The target is a helix-turn-helix domain from Bacillota.

Target sequence: MNINILKTLMEKENISMYRLSKLSGIENKSIWNIVNNKRKDPQISTVVKIAKALDLTNDEFAELCGYRKDD

Starting nanobody, numbered sequentially along the chain: QVQLVESGGGLVQAGGSLRLSCAASGITVSRYNMGWYRQAPGKERELVAGIDTDPRFLYYADSVKGRFTISRDNAKNTVYLQMNSLKPEDTAVYYCAADRLSASSLTYWGQGTQVTVSS

Predicted complex (target, then binder):
């Protein structure tokens, strides 16, 4: 998961780690470790919970996951 | 220029208490995710405690939960780590860190303060 993209998406929507934890149902420890780049590859289920919490488009989800085709 | 200056470290007997301070300049601590990290010799740096820009979000490592308390004094632009019931395993260099939710921002680190807990 691309942490810089995650931080950008959180800042764009003005979502704190507190709000992301509440919206996603992911515990505080996991959110802190993900945002502070302690875990580069969280489980796919975790990434999906984050994406749903941020209401991402499919394109934003692809960017978050680091899946880009050269456009 | 951003500076984070840790203080309050030292030698203490097991069961004792210390309060670490992180005085910040060049940033406003309430606008950053503030954290305390520690690194023992031969070990990786680990996150010990954190406080979000929303102070209702507090993080503690399982090893310190119930013994350590992070707090923030916005008027003094300072973050604290109250360490109670100290154990020899808490011996480490403690670092203050400031991070912002922005892809362009860097994490700021202090120089560290030594905490040594003797039995």
């Amino acid at each position: 998961m691309n942490i810089n993209i995650l931080k950008t998406l959180m800042e764009k929507e003005n979502i704190s780690m507190y709000r992301l934890s509440k919206l996603s149902g992911i515990e505080n420890k996991s959110i802190w470790n993900i945002v502070n780049n302690k875990r580069k590859d969280p489980q796919i289920s975790t990434v999906v919970k984050i994406a749903k919490a941020l209401d991402l488009t499919n394109d934003e989800f692809a960017e978050l996951c680091g899946y880009r085709k050269d456009d | 220029q951003v500076q984070l200056v840790e203080s309050g470290g030292g030698l203490v007997q097991a069961g004792g208490s210390l309060r670490l301070s992180c005085a910040a300049s060049g940033i406003t601590v309430s606008r950053y995710n503030m954290g305390w990290y520690r690194q023992a010799p031969g070990k990786e740096r680990e996150l010990v405690a954190g406080i979000d820009t929303d102070p209702r979000f507090l993080y503690y490592a399982d090893s310190v939960k119930g013994r350590f308390t992070i707090s923030r004094d916005n008027a003094k632009n300072t973050v604290y780590l109250q360490m109670n019931s100290l154990k020899p395993e808490d011996t480490a260099v403690y670092y203050c860190a400031a991070d912002r939710l922005s892809a362009s921002s860097l994490t700021y680190w202090g120089q560290g303060t030594q905490v040594t807990v003797s039995s």

All structures here are computed, and every statement about binding comes from judging those predicted interfaces, with nothing measured.

## Position 59

What does Y59V do in the binder's CDR2? It greatly improves predicted binding. Tyr59 rests against the target's Lys29 and Trp32, and the smaller valine keeps both while adding Asn28. Elsewhere, the binder's Asn33 gains contact with target Trp32 and a hydrogen bond to Asn36, and its Phe57 reaches target Ser21. A compact side chain may let the surfaces settle closer together. This mutant becomes the best design so far.

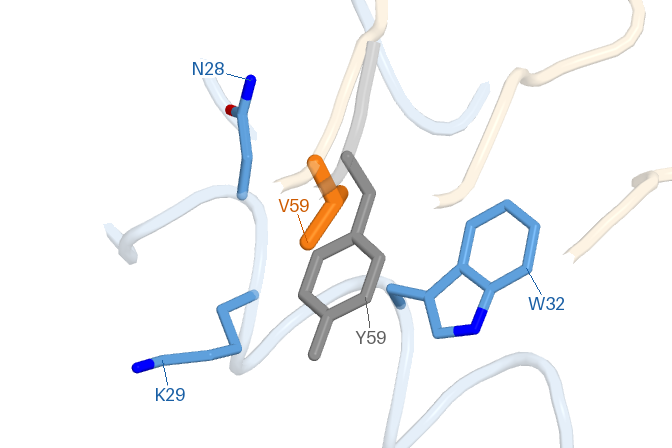
Y59V beside the target's Asn28, Lys29 and Trp32, with the old side chain in gray, the new one in orange and target residues in blue. Dashes in these pictures mark polar contacts in a single prediction; some don't hold up in repeat predictions, and the text doesn't count them.

## Positions 35 and 104

How does G35A in CDR1 fare together with S104Q in CDR3? The pair is expected to hurt. Ala35 leans on the target's Trp32, which glycine only grazed, while Gln104 trades serine's faint touch on target Asn4 for no lasting contact. The binder loses hydrogen bonds from Asn33 to target Asn36 and from Tyr37 to target Trp32, and its Asp99 leaves Asn36. The added methyl may crowd the tryptophan, though either substitution could be responsible. Neither is kept.

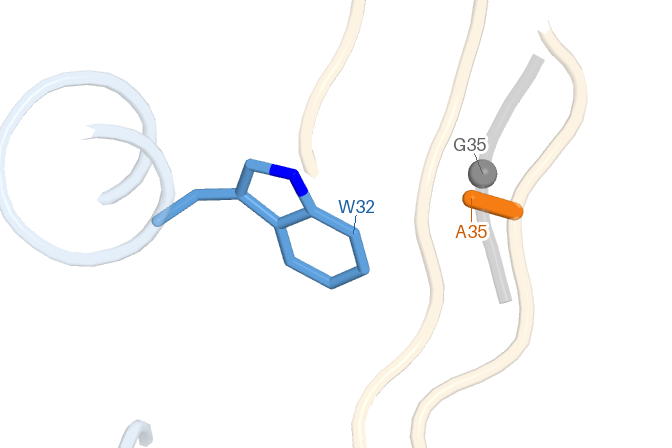
G35A next to the target's Trp32.

## Positions 57 and 59

What if CDR2 takes F57T and V59L? The mutant falls far behind in the prediction, with no reliable bound structure. Phe57 had covered the target's Met17, Tyr18, Ser21, Asn28, Ile31 and Trp32. Threonine is probably too small for that broad patch, and leucine may not fit where valine does. The design with Y59V alone stays in front.

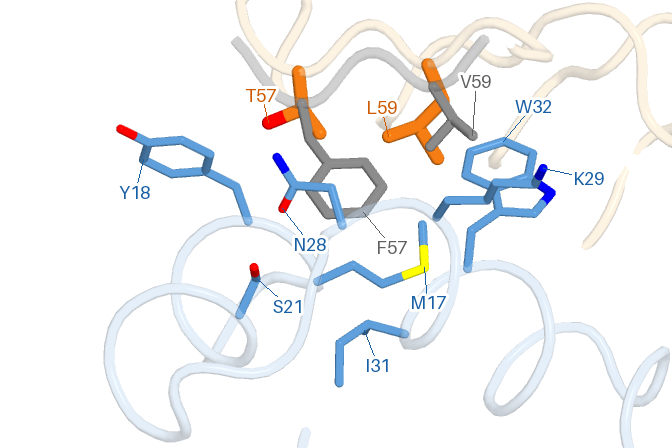
F57T and V59L among the target's Met17, Tyr18, Ser21, Asn28, Lys29, Ile31 and Trp32.

## Positions 57 and 104

Does the binder gain or lose from F57W with S104H? Predicted binding is improved. Trp57 keeps an aromatic face on the target's Met17, Tyr18, Asn28 and Trp32, though it gives up Ser21 and Ile31. Where serine hardly met target Asn4, His104 sits against it and forms hydrogen bonds, one involving backbone.

The binder's framework also joins in, with Leu47 reaching target Asn33 and Trp109 reaching target Lys38, while CDR2 loses contacts from Asp52, Arg56 and Leu58. The histidine's new bonds are a plausible source of the gain, but the two substitutions cannot be separated. Both are carried forward.

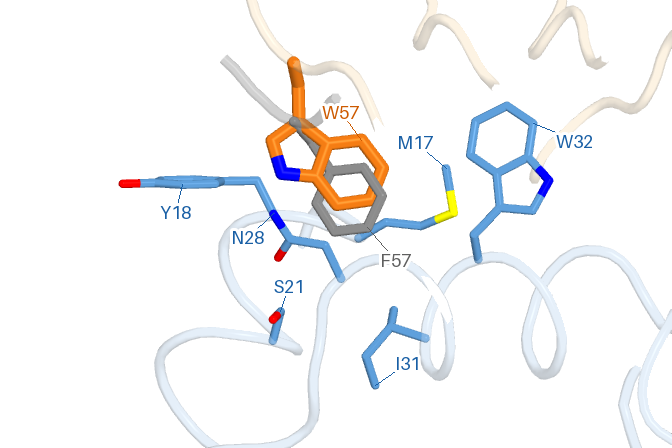
F57W with the target's Met17, Tyr18, Ser21, Asn28, Ile31 and Trp32.

## Positions 99 and 102

What happens when CDR3 receives D99Q and S102Y? They are expected to hurt badly, and the model cannot place the binder with confidence. Asp99 had lain against the target's Asn36 and formed a salt bridge with Lys38, which neutral glutamine cannot do. Tyrosine also adds bulk where Ser102 only brushed target Lys7 and Glu11. Both substitutions are dropped.

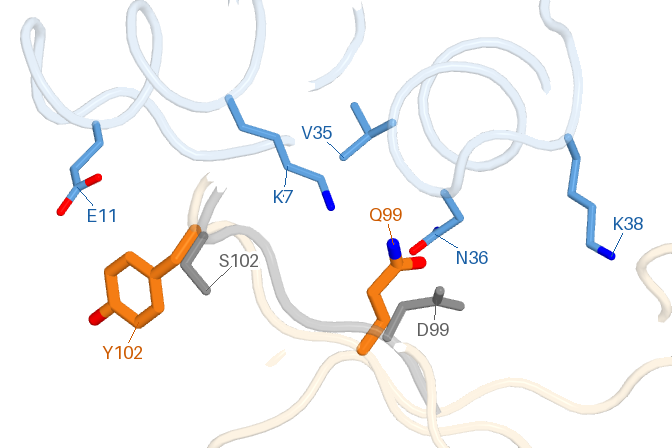
D99Q and S102Y near the target's Lys7, Glu11, Val35, Asn36 and Lys38.

## Positions 99 and 101

And D99T with L101M, in the same loop? Predicted binding is sharply reduced. Met101 extends leucine's contact with the target's Met10 to Met17 and Val35. Thr99 still meets target Asn36, but the salt bridge to Lys38 is gone, and the binder's Tyr37, Thr107 and Trp109 all lose that lysine too. This suggests that Asp99 holds Lys38 where its neighbours can use it, and that extra packing elsewhere does not make up the loss. The pair is set aside.

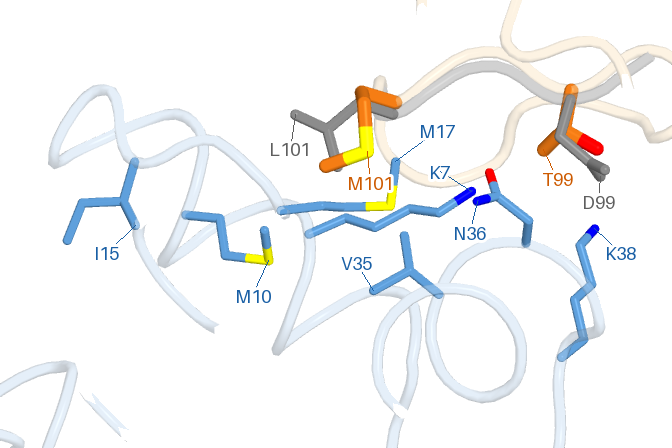
L101M and D99T with the target's Lys7, Met10, Ile15, Met17, Val35, Asn36 and Lys38.

## Positions 33 and 35

How do N33M and G35R play out in CDR1? This mutant comes out far behind, without a dependable predicted complex. The binder's Asn33 had touched target Met17 and Trp32 and hydrogen-bonded to Asn36, a bond methionine is poorly suited to replace. Arginine, meanwhile, puts a long charged chain where glycine sat beside Trp32. Either could spoil the fit, and neither is retained.

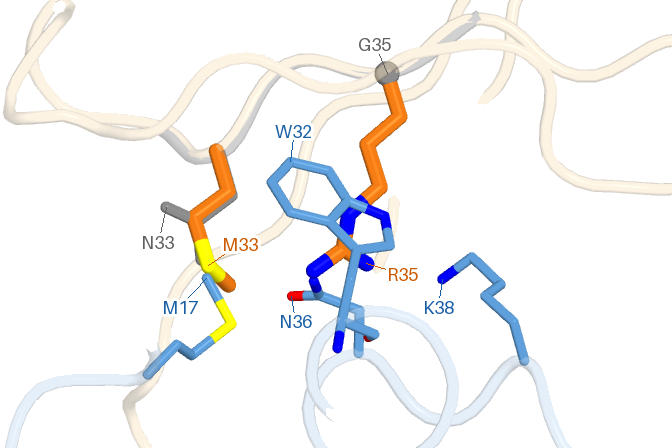
N33M and G35R laid onto the earlier design's pose, with the target's Met17, Trp32, Asn36 and Lys38.

## Positions 57 and 58

What comes of pairing W57L with L58H in CDR2? Predicted binding is reduced. Leu57 keeps the target's Met17, Tyr18 and Asn28 but no longer reaches Trp32, and His58 skims Asn28 just as leucine did. The binder's Asp52 and Asp54 pick up contacts around target Met17 and Tyr18, while its Leu47 and Trp109 lose target Asn33 and Lys38. A large ring at 57 seems to span this patch better, although His58 may contribute to the loss. Trp57 and Leu58 stay.

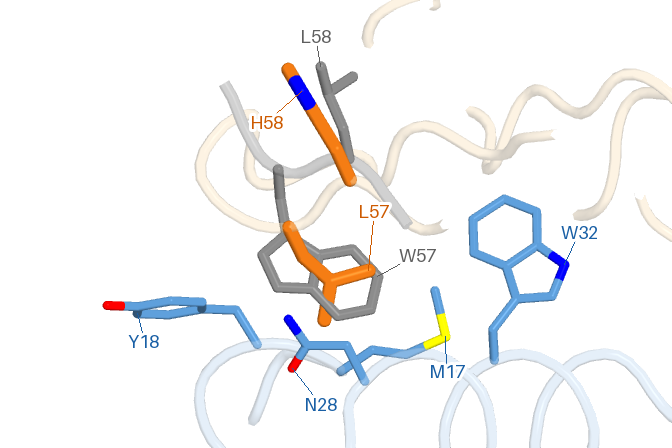
W57L and L58H beside the target's Met17, Tyr18, Asn28 and Trp32.

## Positions 33 and 59

What about N33Q in CDR1 together with V59Y in CDR2? The prediction puts this mutant far behind and finds no convincing binding arrangement. Glutamine keeps asparagine's amide but carries it one carbon further out, perhaps too far for the bond to target Asn36. Restoring Tyr59 also undoes the earlier gain beside target Asn28, Lys29 and Trp32, so glutamine cannot be judged alone. The best design so far is unchanged.

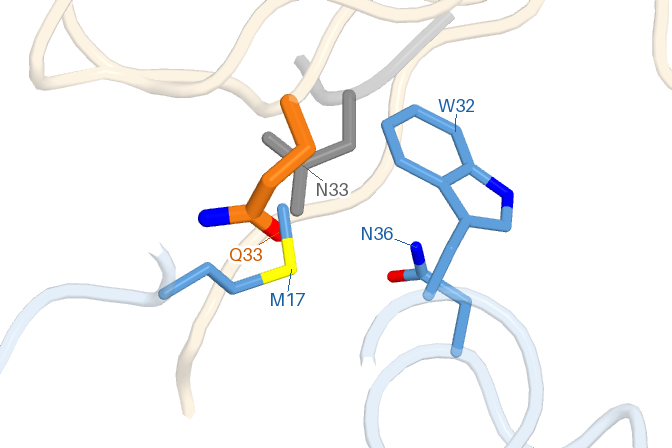
N33Q with the target's Met17, Trp32 and Asn36.

## Position 33

What does N33D do on its own? It is expected to hurt. The binder's Asp33 has nearly the shape of asparagine and still touches target Met17 and Trp32, but the hydrogen bond to Asn36 disappears. Aspartate lacks the amide's hydrogen bond donor and brings a charge next to two largely nonpolar side chains, either of which could explain the drop. The binder keeps Asn33.

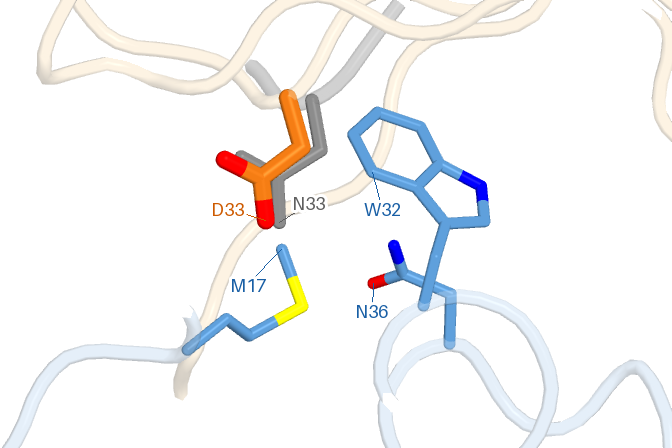
N33D near the target's Met17, Trp32 and Asn36.

## Position 51

Does I51Y in CDR2 make a difference? Yes, predicted binding is reduced. Isoleucine and tyrosine both make only glancing contact with the target's Trp32, so the contacts do not explain the result. Position 51 usually points into a nanobody's core, where a larger ring might disturb the loop. Ile51 remains.

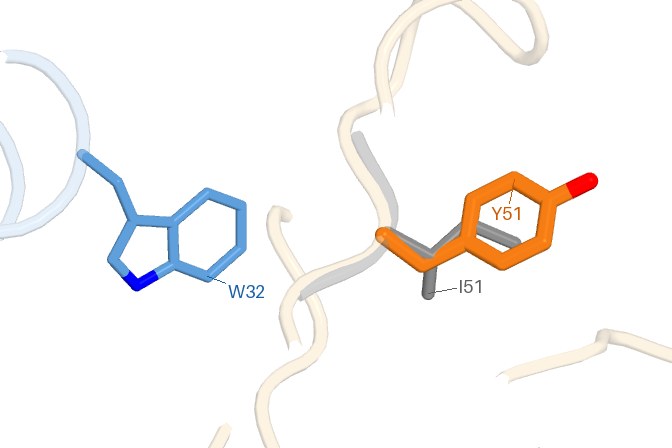
I51Y and the target's Trp32.

## Positions 33 and 59 again

How does the binder respond to N33P combined with V59Y? Predicted binding drops steeply, and no trustworthy complex emerges. Proline constrains the CDR1 backbone and has no side-chain amide to offer target Asn36. Tyrosine again displaces the valine that suited the surface by target Trp32. Their shares of the loss are unknown, and both are discarded.

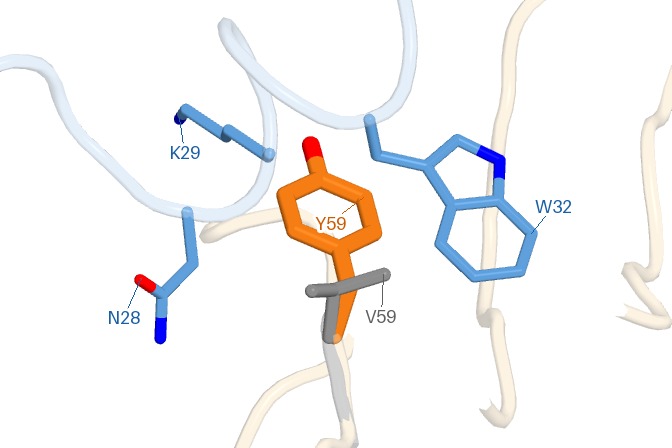
V59Y laid onto the earlier design's pose, with the target's Asn28, Lys29 and Trp32.

## Positions 99 and 102 again

Where do D99P and S102D leave CDR3? The mutant comes out far behind, its predicted placement uncertain. Proline removes the charge that paired with the target's Lys38 and may reshape the loop. Asp102 puts a negative charge where serine lay near both target Lys7 and Glu11, so it could be repelled as readily as attracted. Neither goes forward.

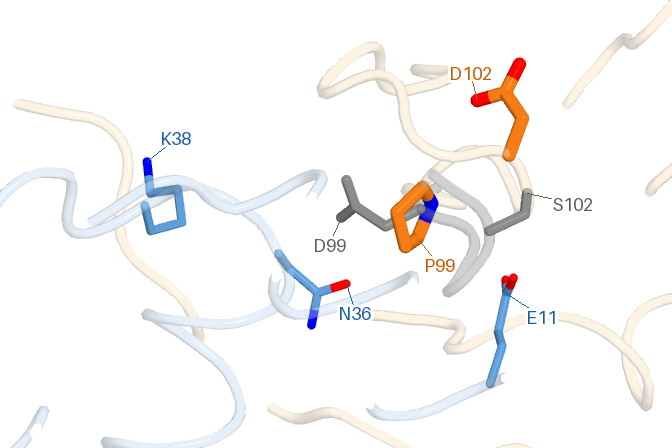
D99P and S102D with the target's Glu11, Asn36 and Lys38.

## Positions 100 and 101

What is the effect of R100A with L101M in CDR3? Together they are expected to help. Ala100 preserves the backbone hydrogen bond to the target's Lys7, so arginine's side chain is not needed for it, and removing a positive charge near that lysine may be useful. Flexible, nonpolar Met101 keeps target Met10 and adds Val35.

Neither substitution is tested alone, but methionine's appearance here points to D99T as the likelier cause of the earlier loss alongside L101M. This mutant is now the best design so far.

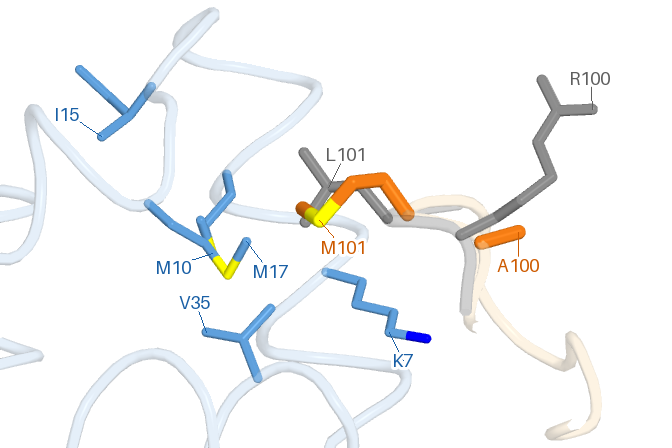
L101M and R100A beside the target's Lys7, Met10, Ile15, Met17 and Val35.

## Positions 50 and 52

How do G50I and D52N fare in CDR2? Predicted binding is greatly reduced, with no well-defined docking. Gly50 had only grazed the target's Trp32, and Asp52 had only grazed Met17 and Trp32. Light contact need not mean spare room: branched isoleucine may take space the tryptophan needs, though the lost charge at 52 could matter too. Both are left out.

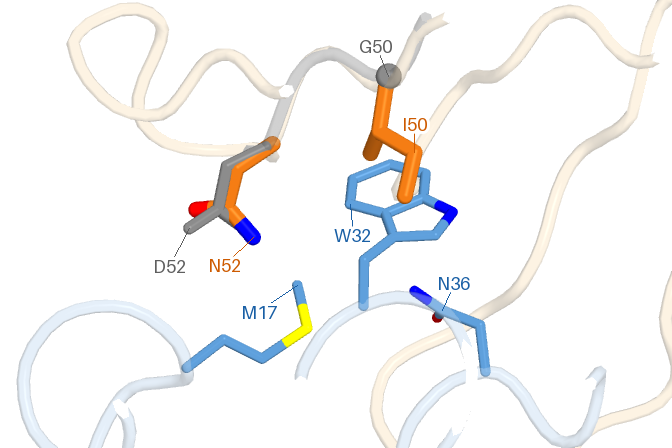
D52N and G50I laid onto the earlier design's pose, with the target's Met17, Trp32 and Asn36.

## Position 34

What does M34V change in CDR1? Predicted binding is essentially unchanged. Methionine and valine are both at the very edge of contact with the target's Trp32. The binder's Thr107 loses its hydrogen bond to target Lys38 at no clear cost, so that bond may be a minor one. With nothing gained, Met34 stays.

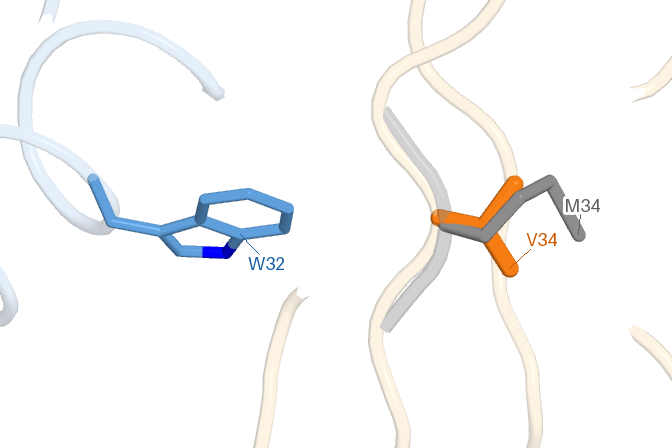
M34V near the target's Trp32.

## Positions 33 and 101

What follows from N33M in CDR1 plus M101E in CDR3? The combination is expected to hurt severely, and the model settles on no credible complex. The binder gives up the amide that bonded to target Asn36, and glutamate brings a charge to the nonpolar spot Met101 filled by target Met10 and Val35. Both are plausible causes, and neither is adopted.

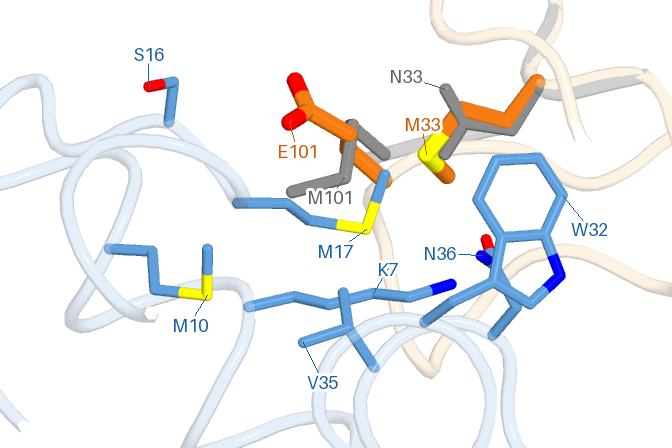
N33M and M101E laid onto the earlier design's pose, with the target's Lys7, Met10, Ser16, Met17, Trp32, Val35 and Asn36.

## Aspartate 99 and serine 102

What if CDR3 takes D99E and S102P? This mutant lands far behind in the prediction. Glu99 keeps the negative charge and the contact with target Asn36, yet makes no salt bridge to Lys38, which suggests that length matters as well as charge. Pro102 only skims target Lys7 and Glu11, and the binder's Ser105 loses its hydrogen bond to Lys7, possibly because proline bends the loop. Both are dropped.

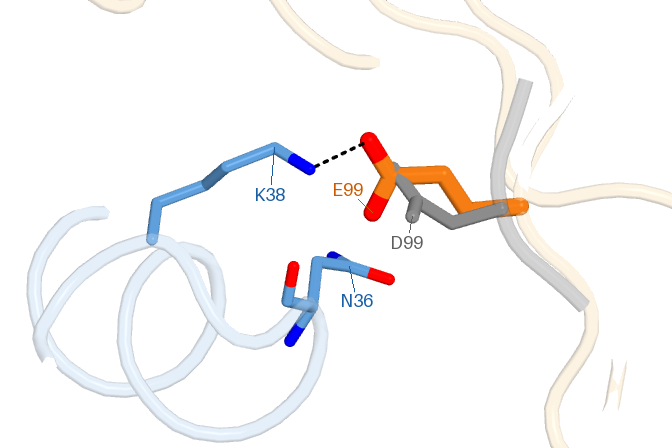
D99E with the target's Asn36 and Lys38.

## What this target wants

The best design overall carries Y59V, F57W, S104H, R100A and L101M. Its interface is confidently modelled, and its predicted binding is far better than that of the start.

Final sequence: QVQLVESGGGLVQAGGSLRLSCAASGITVSRYNMGWYRQAPGKERELVAGIDTDPRWLVYADSVKGRFTISRDNAKNTVYLQMNSLKPEDTAVYYCAADAMSAHSLTYWGQGTQVTVSS

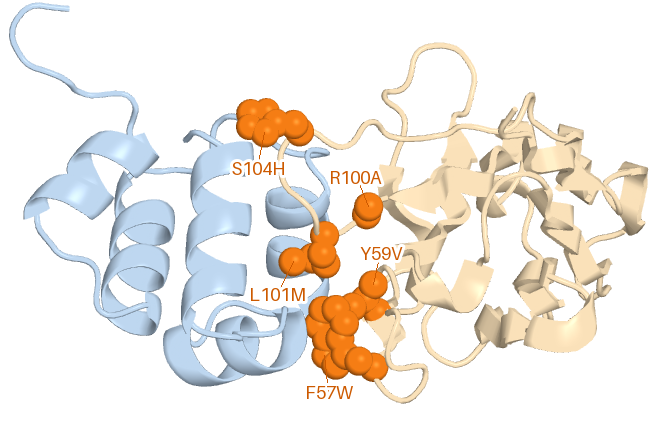
The whole final complex, with the target in pale blue, the binder in pale orange and side chains that differ from the start as orange spheres.

The predictions favor a close fit around the target's Trp32, which meets the binder's Asn33, Tyr37, Leu47, Trp57 and Val59. Compact valine at 59 is the one gain traced to a single substitution. Position 57 appears to want a large aromatic ring that also covers target Met17, Tyr18 and Asn28, and binder position 33 does best as asparagine, hydrogen-bonded to target Asn36.

In CDR3, the predictions favor aspartate at 99, paired with target Lys38, and a nonpolar chain such as methionine at 101, against target Met10 and Val35. Alanine suffices at 100, where the backbone bonds to target Lys7, and histidine at 104 engages target Asn4. The binder's Asp62 retains a salt bridge to target Lys29.

The predictions argue against tyrosine at binder positions 51 and 59 and aspartate at 33. They also disfavor enlarging Gly35 or Gly50, shrinking the ring at 57, replacing Asp99 or Ser102, and putting a charge at 101, although those warnings all come from paired substitutions and are less certain.